A nanobody against a DUF4160 domain protein

The target was a DUF4160 domain-containing protein from Bacteroidales. Its binding site joined a strand near the N terminus to a helical stretch near the C terminus. None of these binders was made or assayed, and all structures and outcomes were computed.

Target sequence: MPTIFEIFGLRFFFYSDEHRPIHVHVVKGDDDAKIQIEDEVKLVYNHGLKAKDLKRALELAGMYKEDIINVWNEYH

Starting nanobody: QVQLQESGGGLVQAGGSLRLSCAASGGSFILAIMGWFRQAPGKEREFVAASNGLDGSTYYADSVRGRFTISRDNAKNTVYLEMNSLKPEDTAVYYCAATYNADGGVDRPEKYEFWGQGTQVTVSS

Predicted starting complex, target first:
């Protein structure tokens, strides 16, 4: 499970057996979300992240989209 | 594939200064934690300094704090180690390393996934 980065208590990572479209998982505590980043940044699901944390996660995914894709390509 | 190339090592007198560079390619430089480690003959590889590019945090071993400075040039995908007030005990091969996840252990070499070949620093008395 390669972690991409962690900031503001949000940990962004991939599962090692994931497939396209490219997406990233975000965890804070017991809460998590899945964000698709191929073509467009969009929320796939949210399991408990609070509104501020979810907004921040989507903003970070958008801001670092190309970097996340580069890291994904390193592992996949 | 992430590749790291150190440069800037050499022979210097005690009290002198050197600047090491580590050029990175592949992956994402901004998302990586970049670290410097060193290994003297017969010793374990030891932590020197690390930089988290996202939040700007820097970390130093106690033995180098105040003498060494880690810095980055994101435009050149390069991390630097500025070494001042060098001592003979700083003599070692210096390695650049990178990881996307140190899990709170930026000073632990086993957390780093990618390594350069090293550059020799020799400090004469």
């Amino acid at each position: 499970m390669p972690t991409i980065f962690e900031i503001f208590g949000l940990r962004f990572f991939f599962y090692s057996d994931e497939h396209r479209p490219i997406h990233v998982h975000v965890v804070k505590g017991d809460d998590d979300a899945k964000i698709q980043i191929e073509d467009e940044v969009k929320l796939v699901y949210n399991h408990g992240l609070k509104a501020k944390d979810l907004k921040r996660a989507l903003e970070l995914a958008g801001m670092y989209k190309e970097d996340i894709i580069n890291v994904w390509n390193e592992y996949h | 594939q992430v590749q790291l190339q150190e440069s800037g090592g050499g022979l210097v007198q005690a009290g002198g200064s050197l600047r090491l560079s580590c050029a990175a390619s592949g992956g994402s430089f901004i998302l990586a934690i970049m670290g410097w480690f060193r290994q003297a003959p017969g010793k374990e590889r030891e932590f020197v300094a690390a930089s988290n590019g996202l939040d700007g945090s820097t970390y130093y071993a106690d033995s180098v704090r105040g003498r060494f400075t880690i810095s980055r040039d994101n435009a050149k995908n390069t991390v630097y180690l500025e070494m001042n007030s060098l001592k003979p005990e700083d003599t070692a091969v210096y390695y650049c390393a990178a990881t996307y996840n140190a899990d709170g252990g930026v000073d632990r070499p086993e957390k780093y996934e990618f390594w350069g070949q090293g550059t020799q620093v020799t400090v004469s008395s």

Residues are numbered sequentially along each chain, without an antibody numbering scheme. At the start, the binder's Ser28, Ile30 and Leu31 in CDR1 gathered around the target's helical Asp67, while Leu31 and CDR2's Leu54 lay against the target's Phe5 and Tyr64. CDR3 reached the target's Thr3, Ile4, Val71 and Tyr75. Each candidate was built on the best design so far, the incumbent.

The first candidate carried Ala102Gln in CDR3, and predicted affinity increased. Alanine had made no lasting contact, whereas glutamine rested on the target's Ile7 and formed a main-chain hydrogen bond with its Glu6. The pose shifted, and the binder's Tyr100 also bonded to that backbone, at the cost of some contacts with the target's Phe5, Asp67 and Glu74. Pairing with the strand probably outweighed those losses. The change was kept.

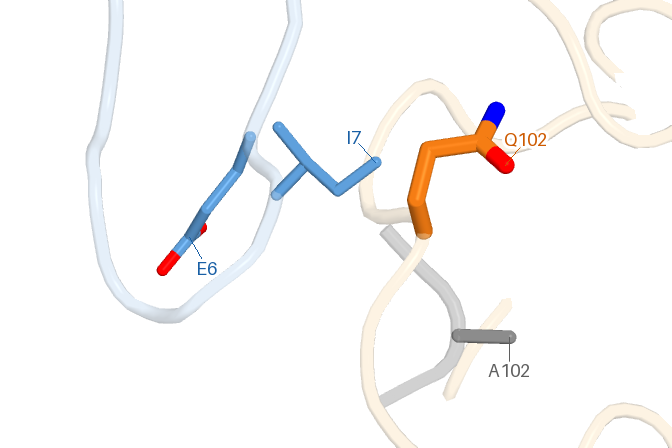
Ala102Gln beside target Glu6 and Ile7, with the old binder laid onto the new pose, the old side chain gray, the new one orange and target residues blue. Here and below, any dashes link polar atoms that lie close in one sampled model; a bond that most other predictions lack is treated as absent in the text.

Leu31Phe in CDR1 and Leu54Trp in CDR2 came next, and the modelled interaction got stronger. Leucine at 31 had touched the target's Phe5, Tyr64 and Asp67; phenylalanine added Ile4, Ile68 and Val71. Leucine at 54 had reached only the target's Tyr64, while tryptophan hydrogen-bonded to it and also covered Phe5, Ile7 and Leu60. The larger rings plausibly buried more of the hydrophobic surface between strand and helix, though their shares could not be separated. Both were carried forward.

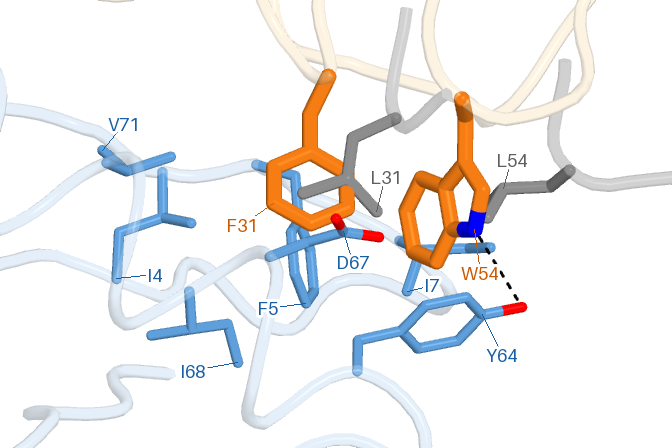
Leu31Phe and Leu54Trp with target Ile4, Phe5, Ile7, Tyr64, Ile68 and Val71.

A candidate with Phe31Lys and Tyr100Ile ranked far worse. No reliable pose emerged, so any explanation rested on the old contacts. Lysine would have brought a charge into the largely nonpolar patch under the binder's Phe31, and a branched isoleucine might have altered how CDR3 met the target's Thr3 and Glu6.

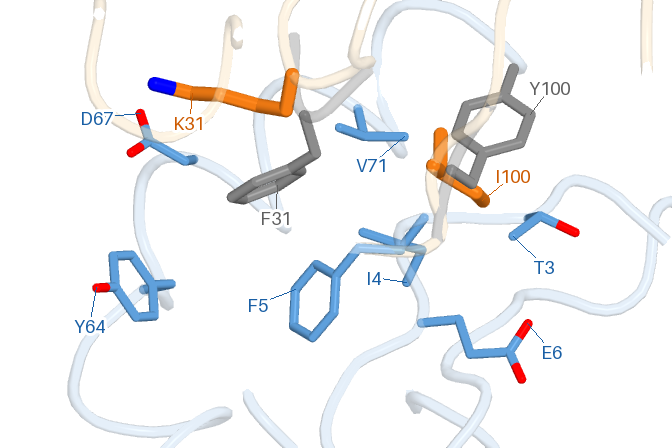
Phe31Lys and Tyr100Ile laid onto the earlier pose, near target Thr3, Phe5, Glu6 and Tyr64.

With Tyr100Trp, Gln102Pro and Asp103Glu in CDR3, predicted affinity fell sharply, and the binder could not be placed with confidence. Positions 100 and 102 had paired with the backbone of the target's Glu6, and Asp103 had hydrogen-bonded to the backbone of its Phe8 and Gly9. Proline lacks an amide hydrogen and glutamate reaches farther than aspartate, so either could have upset this arrangement.

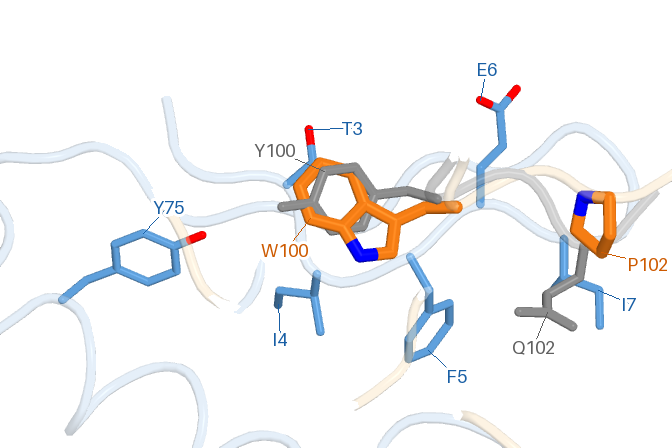
Tyr100Trp and Gln102Pro laid onto the earlier pose, along target Thr3 to Ile7.

Gly27Thr and Ser28Arg in CDR1, with Asn101Val in CDR3, were expected to give a much weaker binder. Its placement was uncertain. Gly27 had only grazed the target, but Ser28 had hydrogen-bonded to the target's Glu74 and Tyr75, and Asn101 had leaned on its Glu6. Arginine can pair with glutamate, yet may have been too long to replace a serine so close to the helix.

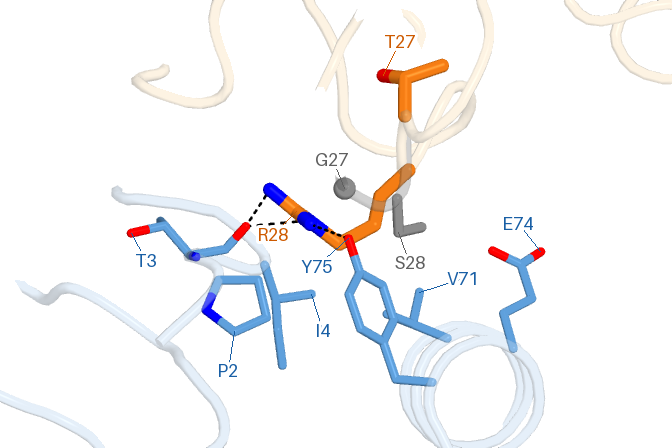
Ser28Arg and Gly27Thr near target Val71, Glu74 and Tyr75.

Combining Phe31Leu with Trp54Ile weakened the modelled interaction. Leucine gave up the target's Ile4, Ile68 and Val71, while isoleucine retained only Tyr64 and did not hydrogen-bond to it. The binder's Ser28 also traded its bonds with the target's Glu74 and Tyr75 for one with Asp67. This largely undid the earlier gain in contacts, again suggesting that hydrophobic coverage mattered. The incumbent stayed.

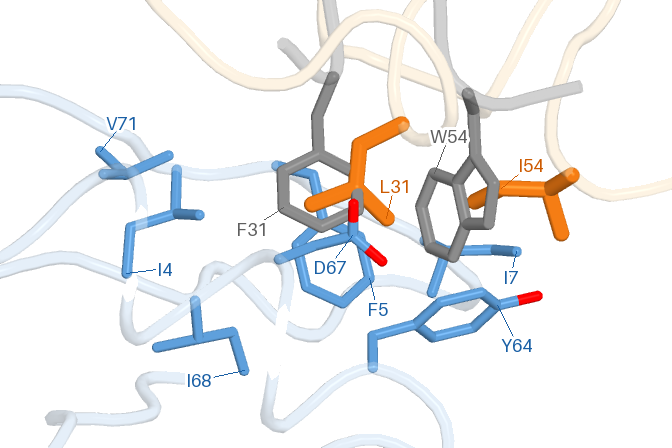
Phe31Leu and Trp54Ile with target Ile4, Phe5, Ile7, Tyr64, Ile68 and Val71.

The CDR3 changes Tyr100Met, Asn101Arg and Asp103Gly ranked much worse and left no dependable model of the complex. The original residues had followed the target from Thr3 to Gly9. Glycine removed the carboxylate at 103, a natural partner for backbone amides, which may have outweighed any attraction between the new arginine and the target's Glu6.

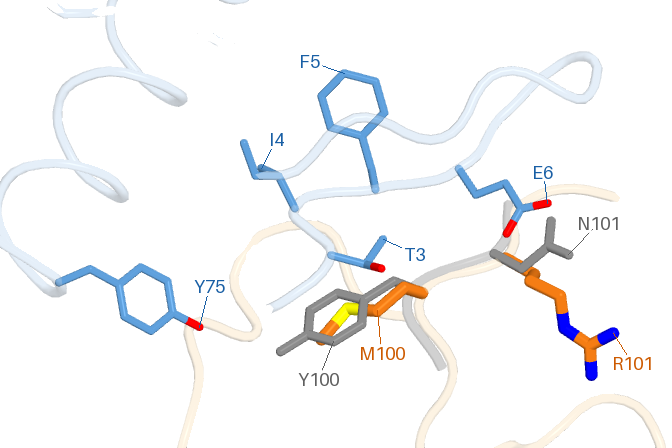
Tyr100Met and Asn101Arg near target Thr3, Phe5 and Glu6.

For Ser28Thr, Phe29Tyr and Asn101Gln, predicted affinity decreased greatly. The binding geometry was unresolved. The binder's Ser28 had sat against the target's Val71 and Tyr75, Phe29 had brushed its Glu74, and Asn101 had met its Glu6. Each change was conservative but added bulk, perhaps more than the loops could accommodate.

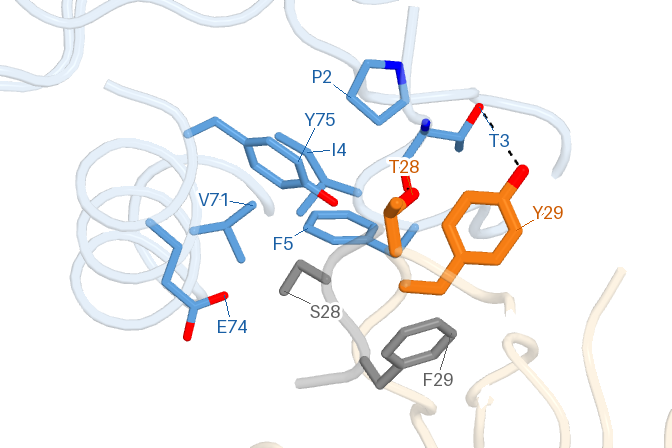
Ser28Thr and Phe29Tyr near target Val71, Glu74 and Tyr75.

Tyr100Val together with Asp103Ile made the modelled interaction far weaker, with no trustworthy pose. Isoleucine might have suited the target's Ile7, which aspartate had touched, but its side chain could not accept hydrogen bonds from the backbone at Phe8 and Gly9. Valine's effect on the pairing with the target's Glu6 remained unknown.

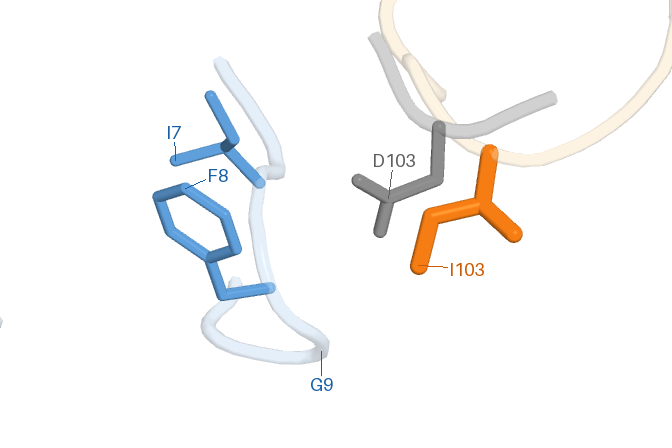
Asp103Ile beside target Ile7, Phe8 and Gly9.

A candidate bearing Ser28Val, Phe31Trp and Asp103Glu was expected to be a far weaker binder, and it found no convincing position. Valine lacked the hydroxyl with which serine could bond to the target's Glu74. Tryptophan may have overfilled the space between strand and helix, and glutamate may have overshot the target's loop at Phe8.

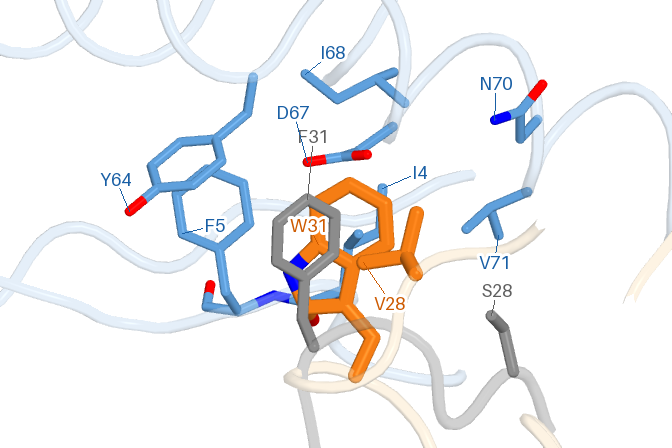
Phe31Trp and Ser28Val with target Phe5, Tyr64, Ile68 and Val71.

Gly27Asn, Trp54Met and Tyr100Leu, one change in each CDR, ranked better. Asparagine hydrogen-bonded to the target's Tyr75, which glycine had hardly reached. Methionine kept the target's Phe5 and Tyr64 but surrendered Ile7, Leu60 and tryptophan's hydrogen bond. Leucine preserved tyrosine's contact with the target's Thr3 and its main-chain bond to Glu6, and the binder's Ile30 settled on the target's Asp67. No single change could be credited, but aromatic rings appeared dispensable at 54 and 100. This became the incumbent.

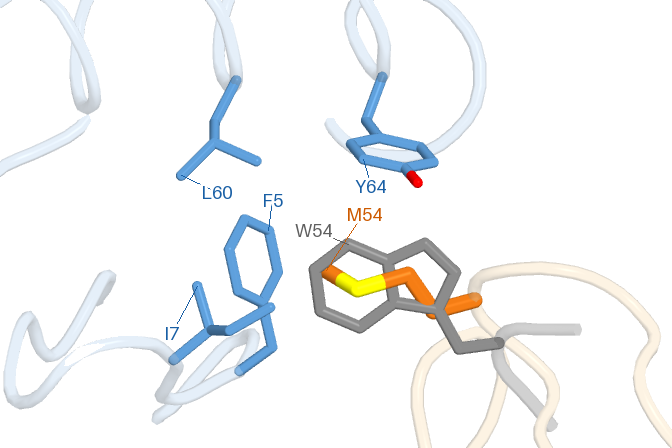
Trp54Met with target Phe5, Ile7, Leu60 and Tyr64.

Predicted affinity rose with Ala32Leu in CDR1, Asn52Ser in CDR2 and Lys111Arg in CDR3. None of these positions held a steady contact before or after. The binder's Asn27, however, exchanged its bond to the target's Tyr75 for one to the backbone of Asn70 and settled against Asn70 and Val71, while Ser28 loosened from the helix. An indirect effect on loop shape was plausible, though the contacts did not establish it. All three changes were retained.

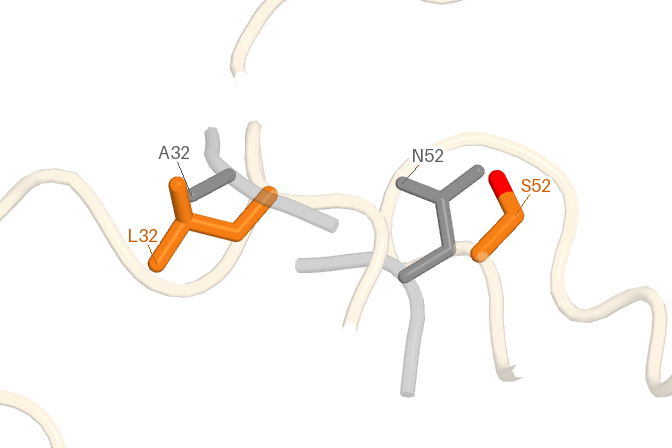
Ala32Leu and Asn52Ser, with no target residue close enough to be drawn.

The pair Ile30Tyr and Leu100Tyr ranked far worse. Tyrosine at 100 made the same contacts as leucine and had served in earlier incumbents. Position 30 moved from the target's Asp67 to Asn70, Val71 and Glu74, and the binder's Asn27 lost its hold on the first two. The new ring at 30 may therefore have displaced a better-suited polar residue.

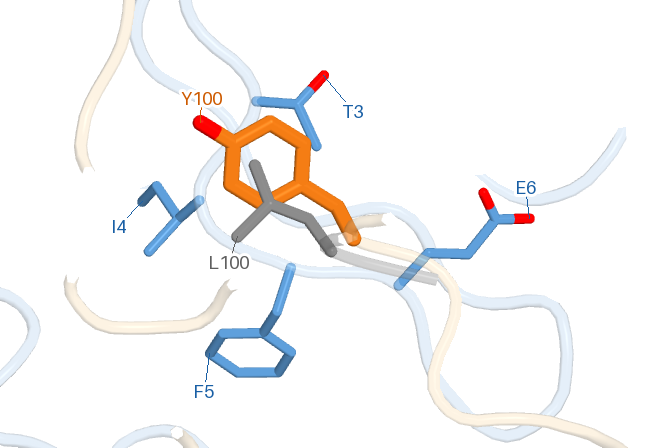
Leu100Tyr beside target Thr3, Ile4, Phe5 and Glu6.

Met54Ile in CDR2, with Thr99Asp and Leu100Pro in CDR3, lowered predicted affinity steeply. Isoleucine kept methionine's contacts and added the target's Ile7, proline kept those of leucine, and position 99 stayed out of contact. The binder's Asp103 now lay close to the like-charged Glu6 of the target, although Asn101 gained a hydrogen bond there. Repulsion or loop strain may have contributed, but the contacts poorly explained so large a drop.

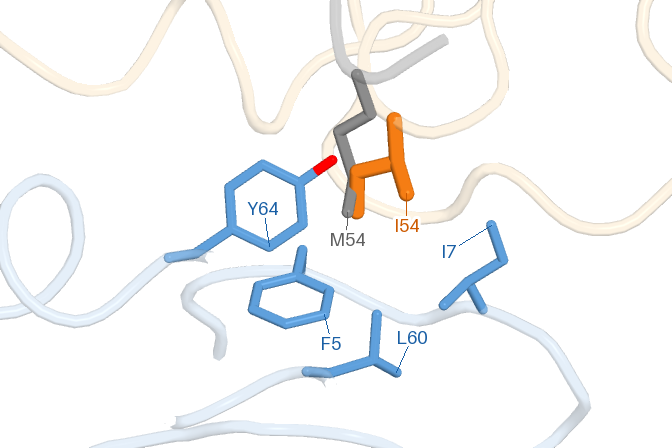
Met54Ile with target Phe5, Ile7, Leu60 and Tyr64.

When Ile30Thr, Phe31Leu and Asp103Glu were combined, the modelled interaction became much weaker and the pose uncertain. Ile30 had rested on the target's Asp67, and leucine at 31 had previously covered less of the target than phenylalanine. With Asp103 lengthened too, the grip on both the helix and the target's Phe8 loop may have loosened.

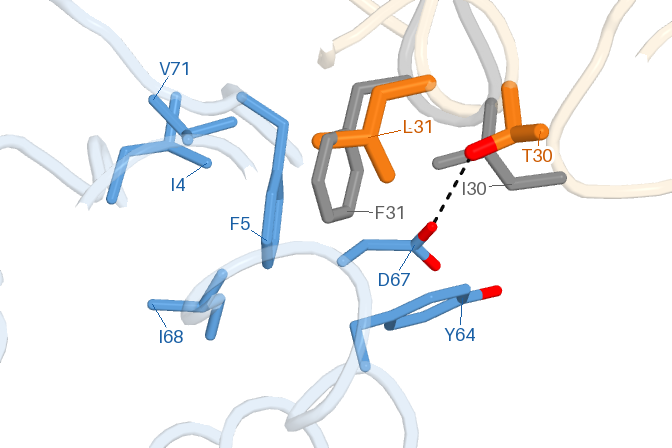
Phe31Leu and Ile30Thr with target Phe5, Tyr64, Asp67 and Ile68.

Asn27His, Ser28Phe and Leu100Asp were predicted to bind far more weakly, and no credible complex resulted. Histidine might not have reproduced asparagine's bond to the backbone of the target's Asn70. Phenylalanine added bulk where serine had skimmed the helix, and aspartate introduced a negative charge at a position paired with the target's acidic Glu6.

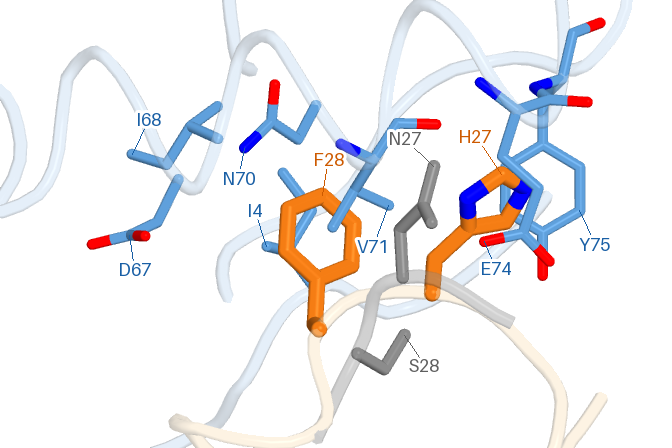
Asn27His and Ser28Phe laid onto the earlier pose, near target Asn70, Val71 and Glu74.

A large fall in predicted affinity followed Phe31Glu, Gln102His and Asp103Phe. The model gave no firm placement. Glutamate would have faced nonpolar residues and the target's Asp67, while phenylalanine removed the carboxylate beside the target's Phe8 and Gly9. Whether histidine could stand in for glutamine against the target's Ile7 was left open.

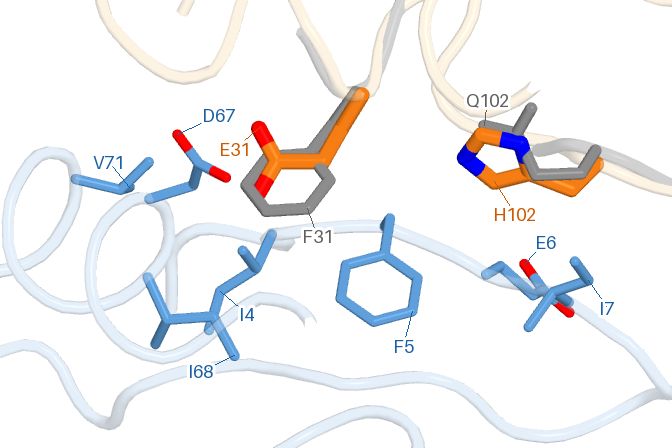
Phe31Glu and Gln102His laid onto the earlier pose, near target Phe5, Glu6, Ile7 and Asp67.

The CDR1 changes Ser28Gly, Ile30Leu and Phe31Trp ranked far below the incumbent, without a reliable pose. Serine had contributed little direct contact, but glycine could have made the loop more flexible. Leucine reshaped the side chain on the target's Asp67, and tryptophan again may have been too large for phenylalanine's place.

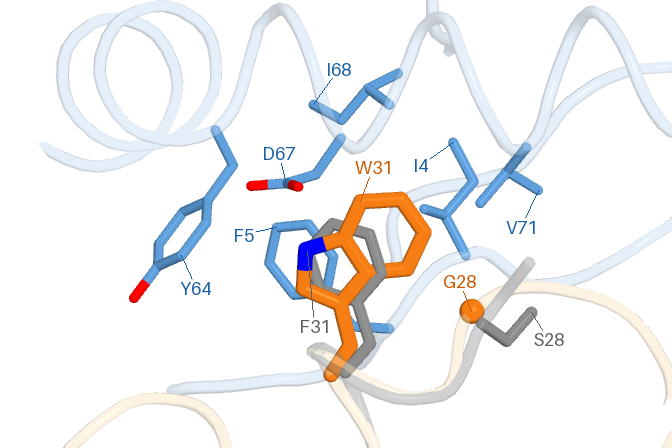
Phe31Trp and Ser28Gly laid onto the earlier pose, near target Phe5, Tyr64, Ile68 and Val71.

The best design was thus the incumbent carrying Gly27Asn, Leu31Phe, Ala32Leu, Asn52Ser, Leu54Met, Tyr100Leu, Ala102Gln and Lys111Arg. It ranked far better than the start, and its interface was predicted with confidence.

Final nanobody: QVQLQESGGGLVQAGGSLRLSCAASGNSFIFLIMGWFRQAPGKEREFVAASSGMDGSTYYADSVRGRFTISRDNAKNTVYLEMNSLKPEDTAVYYCAATLNQDGGVDRPERYEFWGQGTQVTVSS

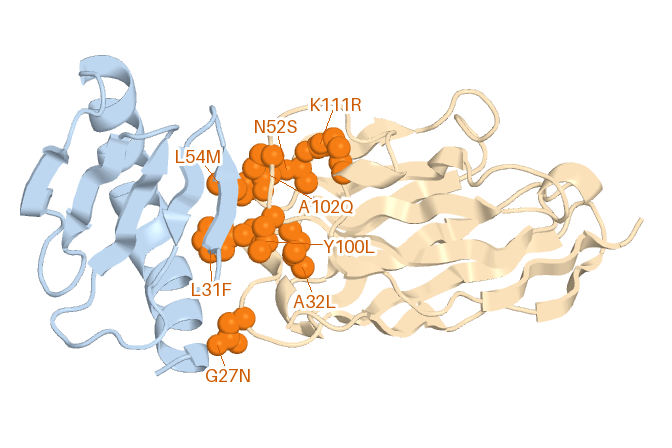
The whole final complex, with the target pale blue, the binder pale orange and side chains that differ from the start as orange spheres.

The predictions favored a binder that covered the hydrophobic surface between strand and helix while hydrogen-bonding to the target's backbone. Phenylalanine at binder position 31 spanned the target's Ile4, Phe5, Tyr64, Ile68 and Val71, supported by methionine or tryptophan at 54. Along the strand, leucine or tyrosine at 100 and glutamine at 102 paired with the target's Glu6, Asn101 lay against it, and Asp103 bonded to the backbone of Phe8 and Gly9. On the helix, the favored arrangement was asparagine at 27, a small serine at 28 and isoleucine at 30. The predictions argued against charged, smaller or larger residues at 31, bulk at 28 or 30, proline along the strand, and replacement of Asn101 or Asp103. Those changes always came in combinations, so each caution remained an inference.